Client: Which surface does this nanobody cover on my target, a YlxR domain-containing protein from Ruania?
Target: MSLSGGPVRTCVGCRVRTSRSSLVRLVTDPASTEAGMVSVVVDPSTSALGRGAWVHPHPDCLDRAITRRAIARALRVPVSAEYSRVVEWFDQNTA
Starting nanobody: QVQLVESGGGLVQPGRSLRLSCAASGYTISGEIMAWYRQAPGKQRELVASIWKFGLLNYADSVKGRFTISRDNGKNTVYLQMNSLKPEDTAVYYCNVRGKNYWGQGTQVTVSS

Here is the predicted structure of the unmutated complex.
Amino acid sequence: MSLSGGPVRTCVGCRVRTSRSSLVRLVTDPASTEAGMVSVVVDPSTSALGRGAWVHPHPDCLDRAITRRAIARALRVPVSAEYSRVVEWFDQNTA
Amino acid sequence: QVQLVESGGGLVQPGRSLRLSCAASGYTISGEIMAWYRQAPGKQRELVASIWKFGLLNYADSVKGRFTISRDNGKNTVYLQMNSLKPEDTAVYYCNVRGKNYWGQGTQVTVSS
């Protein structure tokens, strides 16, 4: 059942469908493709163009999403993609 | 009572390796984010590496490719394998349960020729 009053997305970590407002959007950093490396970053405004992956702002969900390669699949990026900026954001913005 | 006991530090030449251990007692670490920090004289304590509940690993840029964090839940112990050591790795190394005020006494690592 969809949540009332807004768009719904699936958390790529735990696979639960929930309100988009409950999730953090991850995107490919466009500057990273110029350097020949693919880096994933948080899109706090949810306004960045392109594909997004949605994840609960909880360490367990990010942990699962990365270790199961779910972010790479959602963004259609290589499994070698860098997540250090996302991990740092979660360290600073989640308990 | 919770204790974290770091060991494995020492004086080594550049390019050598050390393995640090952090044995926990009175607390089960398997569901936690465990981290290694280091503090050099006159500097603030900085994160070196962390290992997350489901296997996510995070490293400071200065140690990527040289250091490996790991966990043995059966021994309730976290490790830091430090390869290709450099003088700038000289510091007291501490392990910590992220988000908790559980710290060990630290173990000194000194890298000098």

Consultant: It covers a mostly helical patch with several acidic side chains. Numbering each chain sequentially, the binder's I33 and W52 rest on target P59, and W52 also touches L62, D63 and V87. In CDR2, K53 pairs with target D60, while the backbone from 53 to 56 hydrogen-bonds to target D63. In CDR3, R98 pairs with target D91. All structures and outcomes here come from computation, with no assay behind them.

Client: Taking the best design so far as the parent each time, what does F54->K do to the binder?

Consultant: Predicted affinity decreases sharply. F54 lies against target D60, D63 and R64, whereas the lysine variant has no reliable pose. Losing the ring's broad surface may matter more than adding a charge near the aspartates.

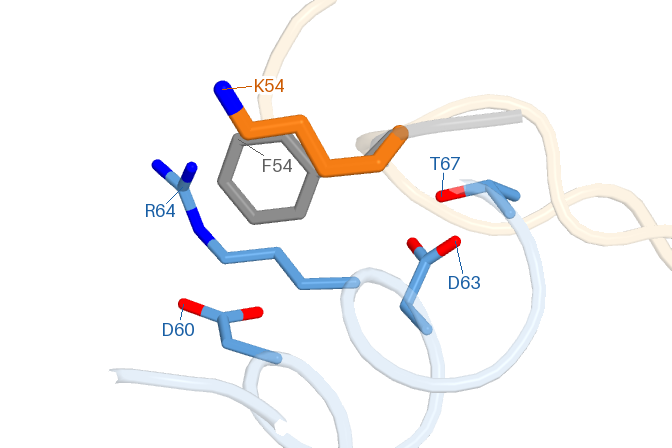
F54->K overlaid on the parent's pose near target D60, D63, R64 and T67, with the old side chain gray, the new one orange and target residues blue. These views use one predicted model apiece and draw its polar contacts as dashes; the discussion ignores those that don't recur across predictions.

Client: And its neighbor, K53->I?

Consultant: The calculation strongly disfavors it. Isoleucine cannot replace the lysine's salt bridge to target D60, which may be why no dependable pose emerges.

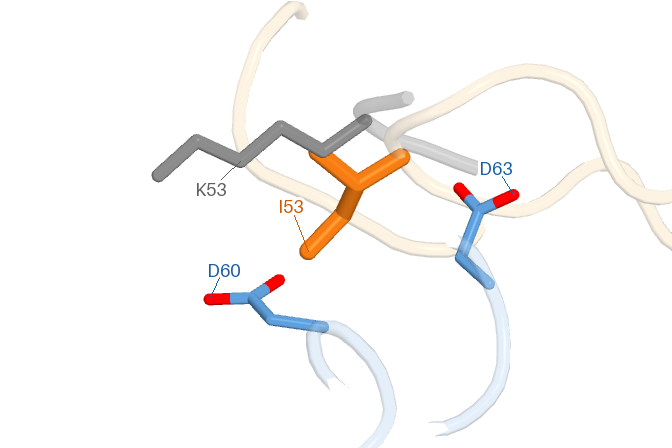
K53->I beside target D60 and D63.

Client: What about reversing the charge with K53->D?

Consultant: That is a far poorer predicted binder. The salt bridge gives way to a negative charge near target D63, where repulsion is likely. The pose shifts, and binder F54 leaves target D60 and R64 for T67.

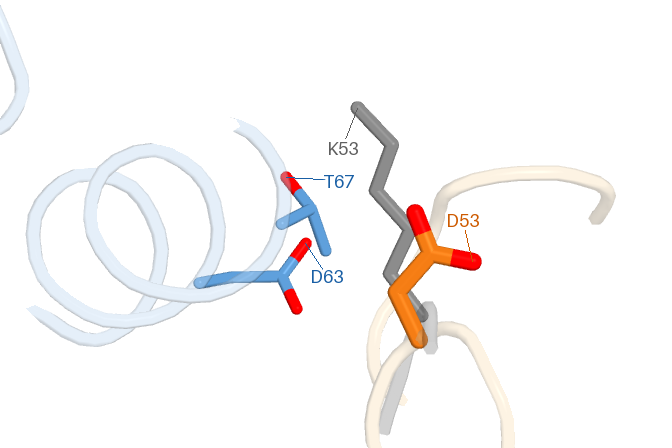
K53->D with target D63 and T67, the old binder overlaid on the new pose.

Client: How does E32->N + G99->R fare?

Consultant: It is expected to enhance affinity, and becomes the parent. Position 32 in CDR1 makes no lasting contact either way. Nor does G99 in CDR3, but arginine there hydrogen-bonds to the backbone of target T94 and touches A95. That suggests R99 contributes, though this variant cannot separate the changes.

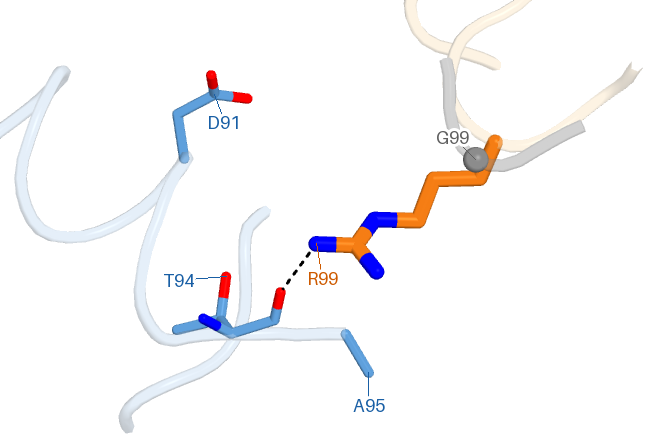
G99->R near target D91, T94 and A95.

Client: What happens with G31->D in CDR1?

Consultant: Predicted affinity increases, so D31 is carried forward. Neither residue has a steady contact with the target, but nearby I33 regains its packing against target P59. Any benefit is presumably indirect, perhaps through the loop's shape.

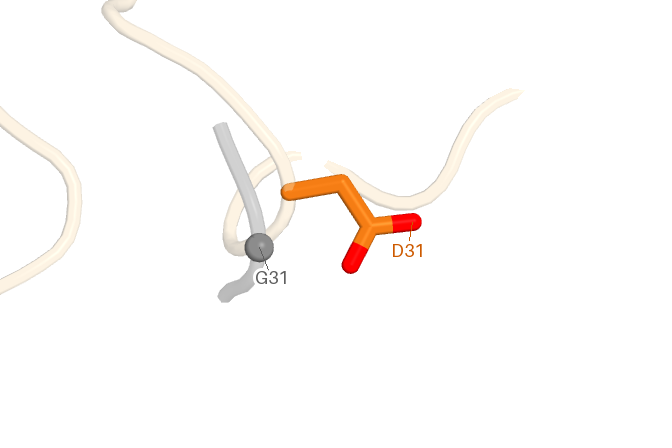
G31->D, with no target residue close enough to draw.

Client: And R99->L?

Consultant: This is expected to be a much weaker binder. In the parent, R99 hydrogen-bonds to the backbone of target D91 and T94, while leucine only packs against P59 and A95. Binder R98 also loses contacts with D91 and T94. A new salt bridge from framework K64 to target E82 apparently cannot compensate.

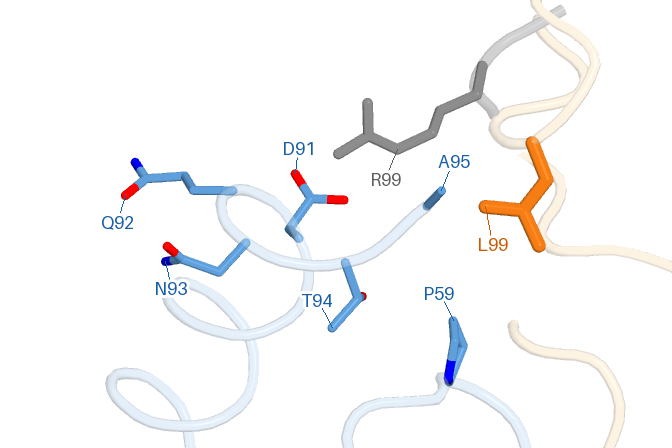
R99->L with target P59 and D91 through A95.

Client: Back in CDR2, what about F54->N?

Consultant: It is heavily disfavored by the calculation. Asparagine hydrogen-bonds to target D63 and touches I66, but gives up the ring's packing on D60 and R64. The binder gains contacts with target F90 and D91, yet K53 loses its salt bridge and L56 its hold on D63.

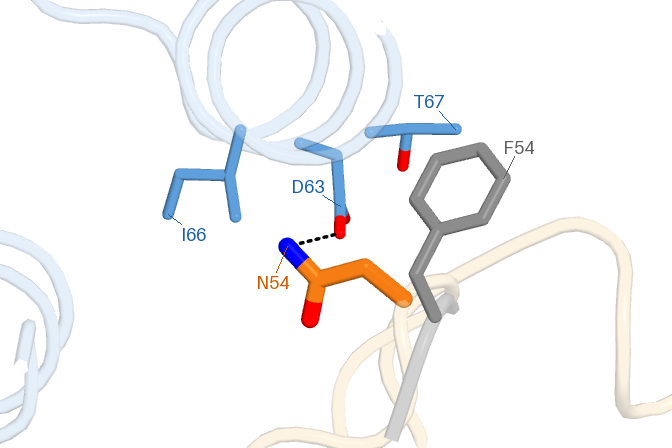
F54->N with target D63, I66 and T67, the old binder overlaid on the new pose.

Client: How does R99->S compare?

Consultant: Serine makes a poorer predicted binder. It seems too short to reach the target backbone as arginine does, and has no steady contact. Binder I33 also slips off target P59, although the K64 bridge to target E82 appears.

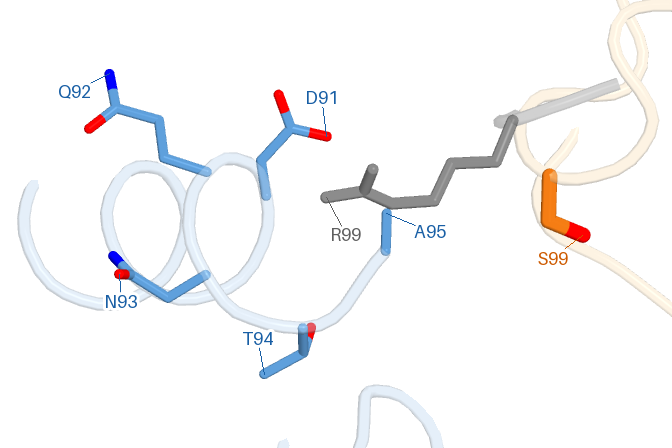
R99->S near target D91 through A95.

Client: Next, F54->Q?

Consultant: It is expected to reduce affinity greatly. Glutamine retains the backbone hydrogen bond and packing at target D63, but not the contacts with D60 and R64. A flexible amide seems a poor stand-in for a flat ring.

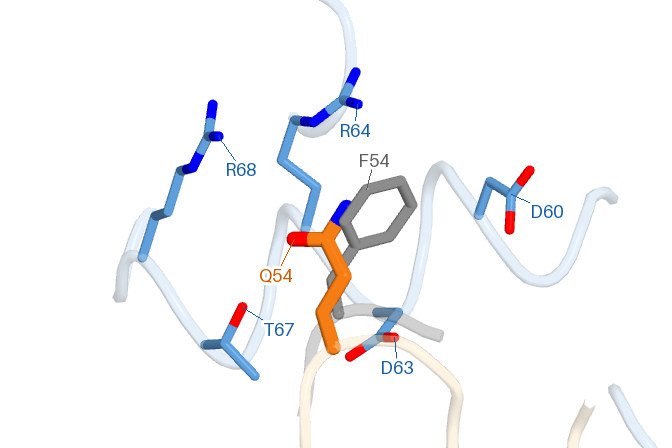
F54->Q among target D60, D63, R64, T67 and R68.

Client: What of F54->Y + G55->L?

Consultant: The calculation disfavors the pair. Tyrosine preserves the phenylalanine's contacts, and leucine, like glycine, only grazes target D63 and T67. Binder R98 stops packing on target D91, but the local contacts do not explain the result or show which change is responsible.

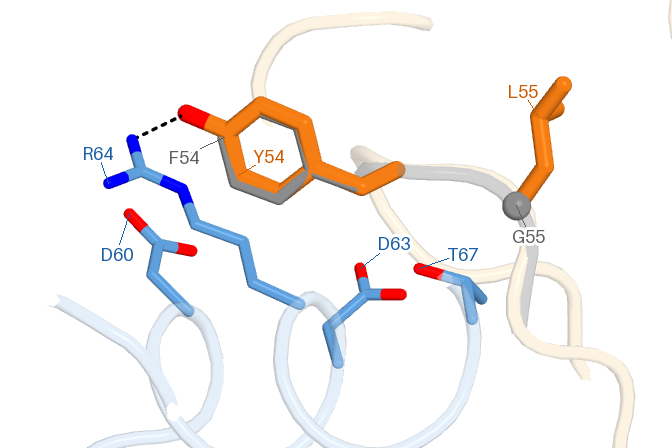
F54->Y + G55->L near target D60, D63, R64 and T67.

Client: And G55->P on its own?

Consultant: Predicted affinity decreases steeply, and no trustworthy pose is found. Glycine hardly touches the target, but it sits within the stretch of backbone that grips target D63. Proline restricts backbone angles and lacks an amide hydrogen, so it could distort that stretch.

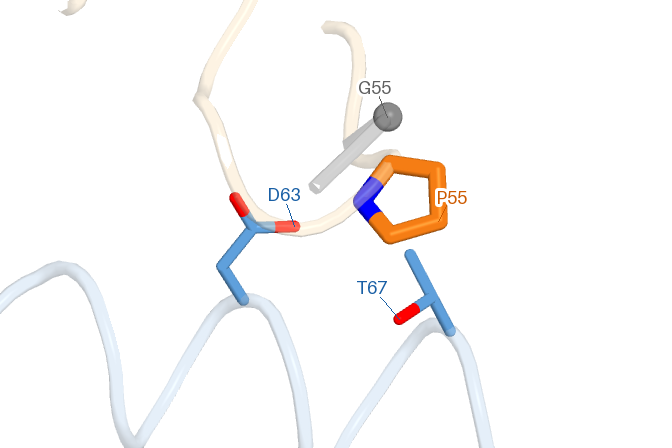
G55->P overlaid on the parent's pose near target D63 and T67.

Client: What does R99->F + N101->S give?

Consultant: A much poorer predicted binder. Phenylalanine packs against target P59, D91 and A95 but cannot make arginine's hydrogen bonds. Binder R98 loses its own bonds to the D91 and T94 backbone, while K64 picks up target E82. Position 101 has no steady contact either way, so I suspect F99, without proof.

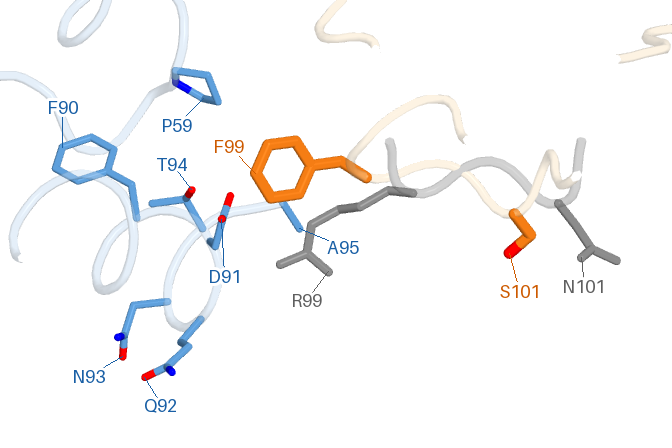
R99->F + N101->S with target P59 and F90 through A95.

Client: How about F54->A?

Consultant: The calculation disfavors it by a wide margin. Alanine still contacts target D63, but cannot span D60 and R64, and binder R98 loses packing on target D91. Together with asparagine and glutamine, this suggests that holding D63 is not enough at position 54.

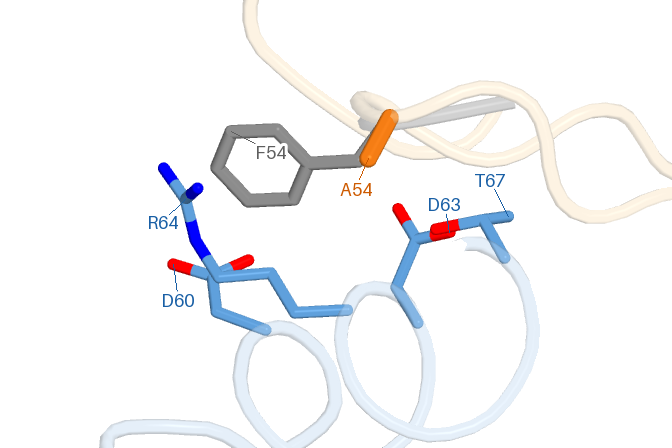
F54->A near target D60, D63, R64 and T67.

Client: And K53->R?

Consultant: This is expected to be a stronger binder, and it becomes the parent. Arginine keeps the salt bridge to target D60 and the backbone bond to D63, while binder R99 stops touching target A95. The contacts show no obvious gain, though arginine's broad, charged tip may pair better with the carboxylate.

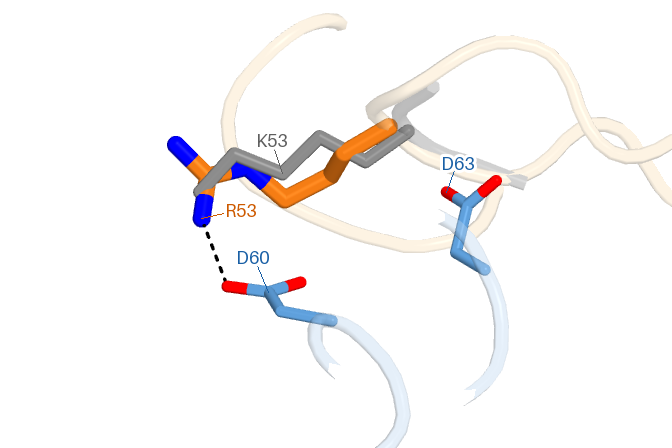
K53->R beside target D60 and D63.

Client: From there, what does R99->W do?

Consultant: Affinity is predicted to decrease markedly. R99 now bonds to the backbone of target D91, Q92 and T94. Tryptophan keeps only the D91 bond and packs on P59, D91 and A95, while binder R98 loses contacts with D91 and T94. As with leucine and phenylalanine, hydrophobic bulk seems to unsettle the neighboring arginine.

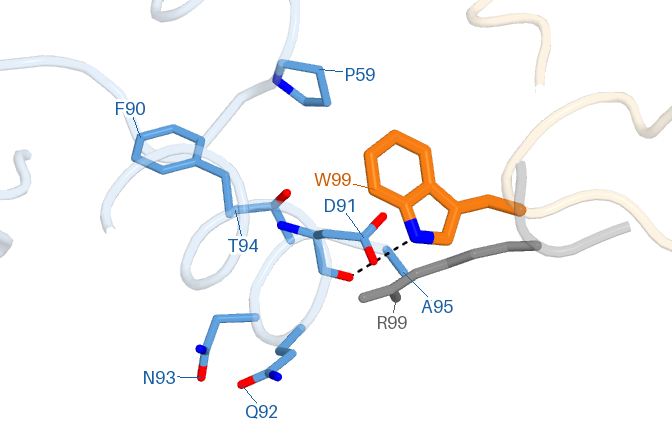
R99->W with target P59 and F90 through A95.

Client: And R53->A?

Consultant: It is expected to be a far weaker binder. The backbone bond to target D63 survives but the D60 salt bridge goes, pointing to the side chain's importance. In CDR3, R98 and R99 also lose some of their bonds to the target backbone.

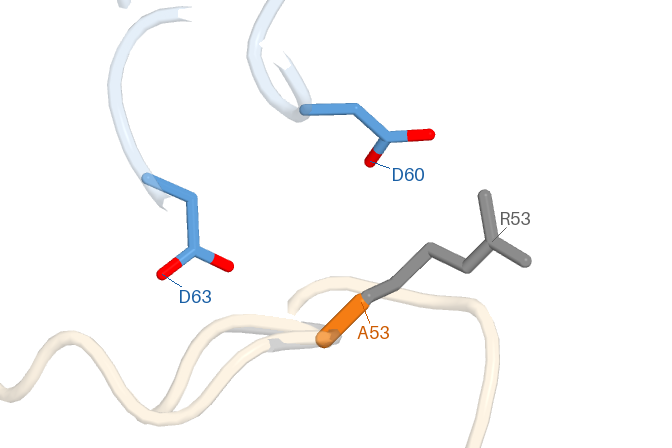
R53->A beside target D60 and D63.

Client: What about R99->S in this parent?

Consultant: Predicted affinity decreases, as it did before. Serine gives up the bonds to target D91, Q92 and T94, with no contacts shifting elsewhere. That supports a direct contribution from R99. The penalty is milder than with the hydrophobic residues, perhaps because binder R98 is undisturbed.

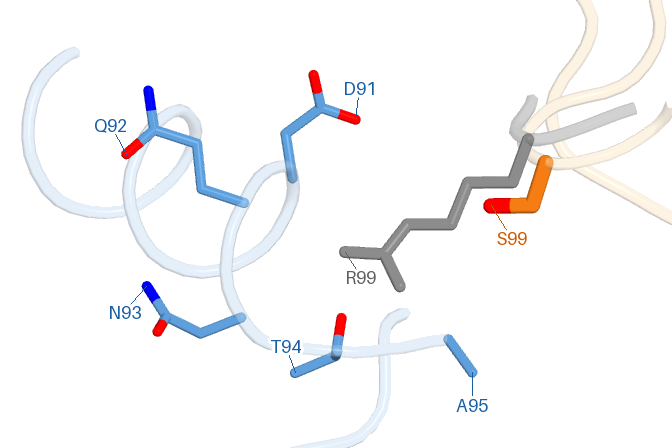
R99->S in the R53 parent, near target D91 through A95.

Client: How does R53->H fare?

Consultant: Histidine is strongly disfavored by the calculation. It touches and hydrogen-bonds to target D60 and keeps the backbone bond to D63, but forms no salt bridge. It is shorter and mostly uncharged at neutral pH, which suggests this site needs a full positive charge.

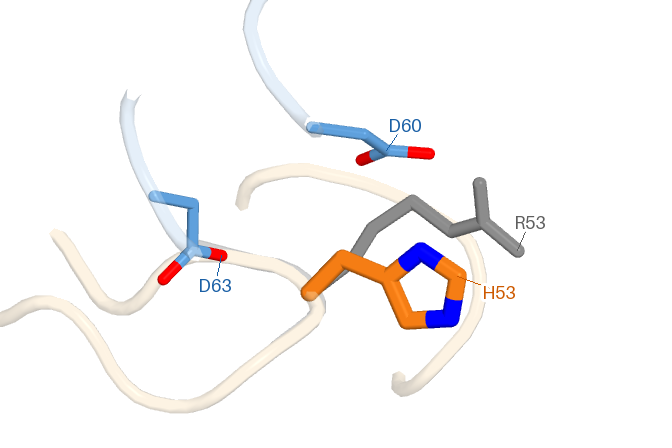
R53->H beside target D60 and D63.

Client: And R53->H + R99->Y?

Consultant: Together they are expected to reduce affinity severely, and the model finds no convincing pose. Both the arginine pairing with target D60 and the one bonding to D91, Q92 and T94 are gone. H53 alone is already costly, so tyrosine's share is unknown.

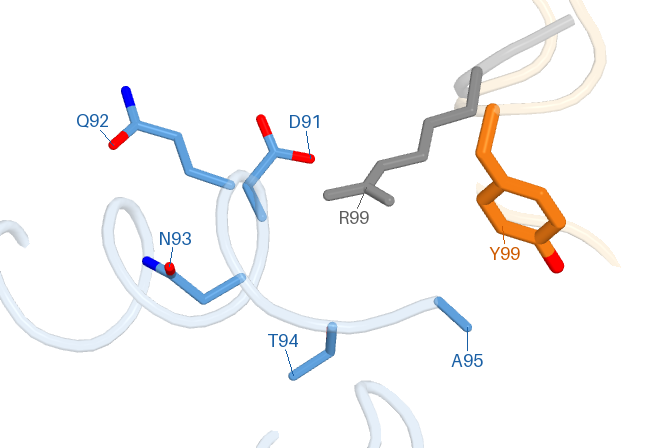
R99->Y overlaid on the parent's pose near target D91 through A95.

Client: Which design comes out best overall?

Consultant: The one carrying G31->D + E32->N + K53->R + G99->R. It is a far better predicted binder than the start, and its interface is modelled with confidence.
Final nanobody: QVQLVESGGGLVQPGRSLRLSCAASGYTISDNIMAWYRQAPGKQRELVASIWRFGLLNYADSVKGRFTISRDNGKNTVYLQMNSLKPEDTAVYYCNVRRKNYWGQGTQVTVSS

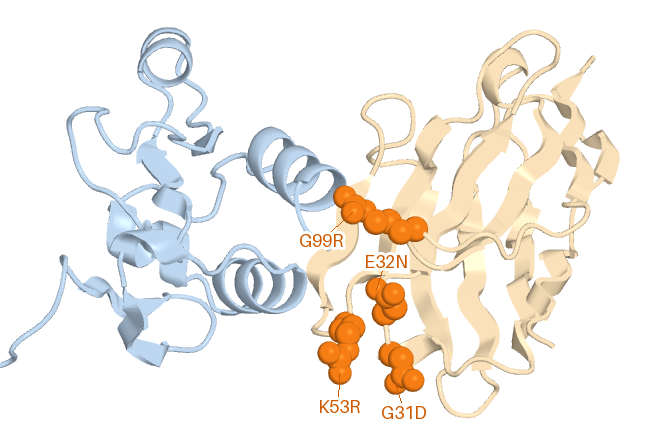
The final complex, with the target pale blue, the binder pale orange and side chains that differ from the start as orange spheres.

Client: So what does this target want from a binder?

Consultant: In CDR2, the predictions favor a long, positive side chain at 53 for target D60, arginine above lysine. They favor phenylalanine at 54 across target D60, D63 and R64, and glycine at 55 within the backbone that holds D63.

In CDR3, they favor arginine at 99, working beside R98 to hydrogen-bond to the target backbone where the last helix ends. Exposed carbonyls at such a helix end generally suit positive hydrogen-bond donors. D31 is favored too, probably indirectly. Binder I33, W52, L56 and N58 supply packing, and K64 pairs with target E82, but these positions and R98 are never varied.

The predictions argue against neutral or acidic residues at 53, nonaromatic ones at 54 and proline at 55. At 99, they disfavor serine and, more strongly, hydrophobic side chains, even though those add packing.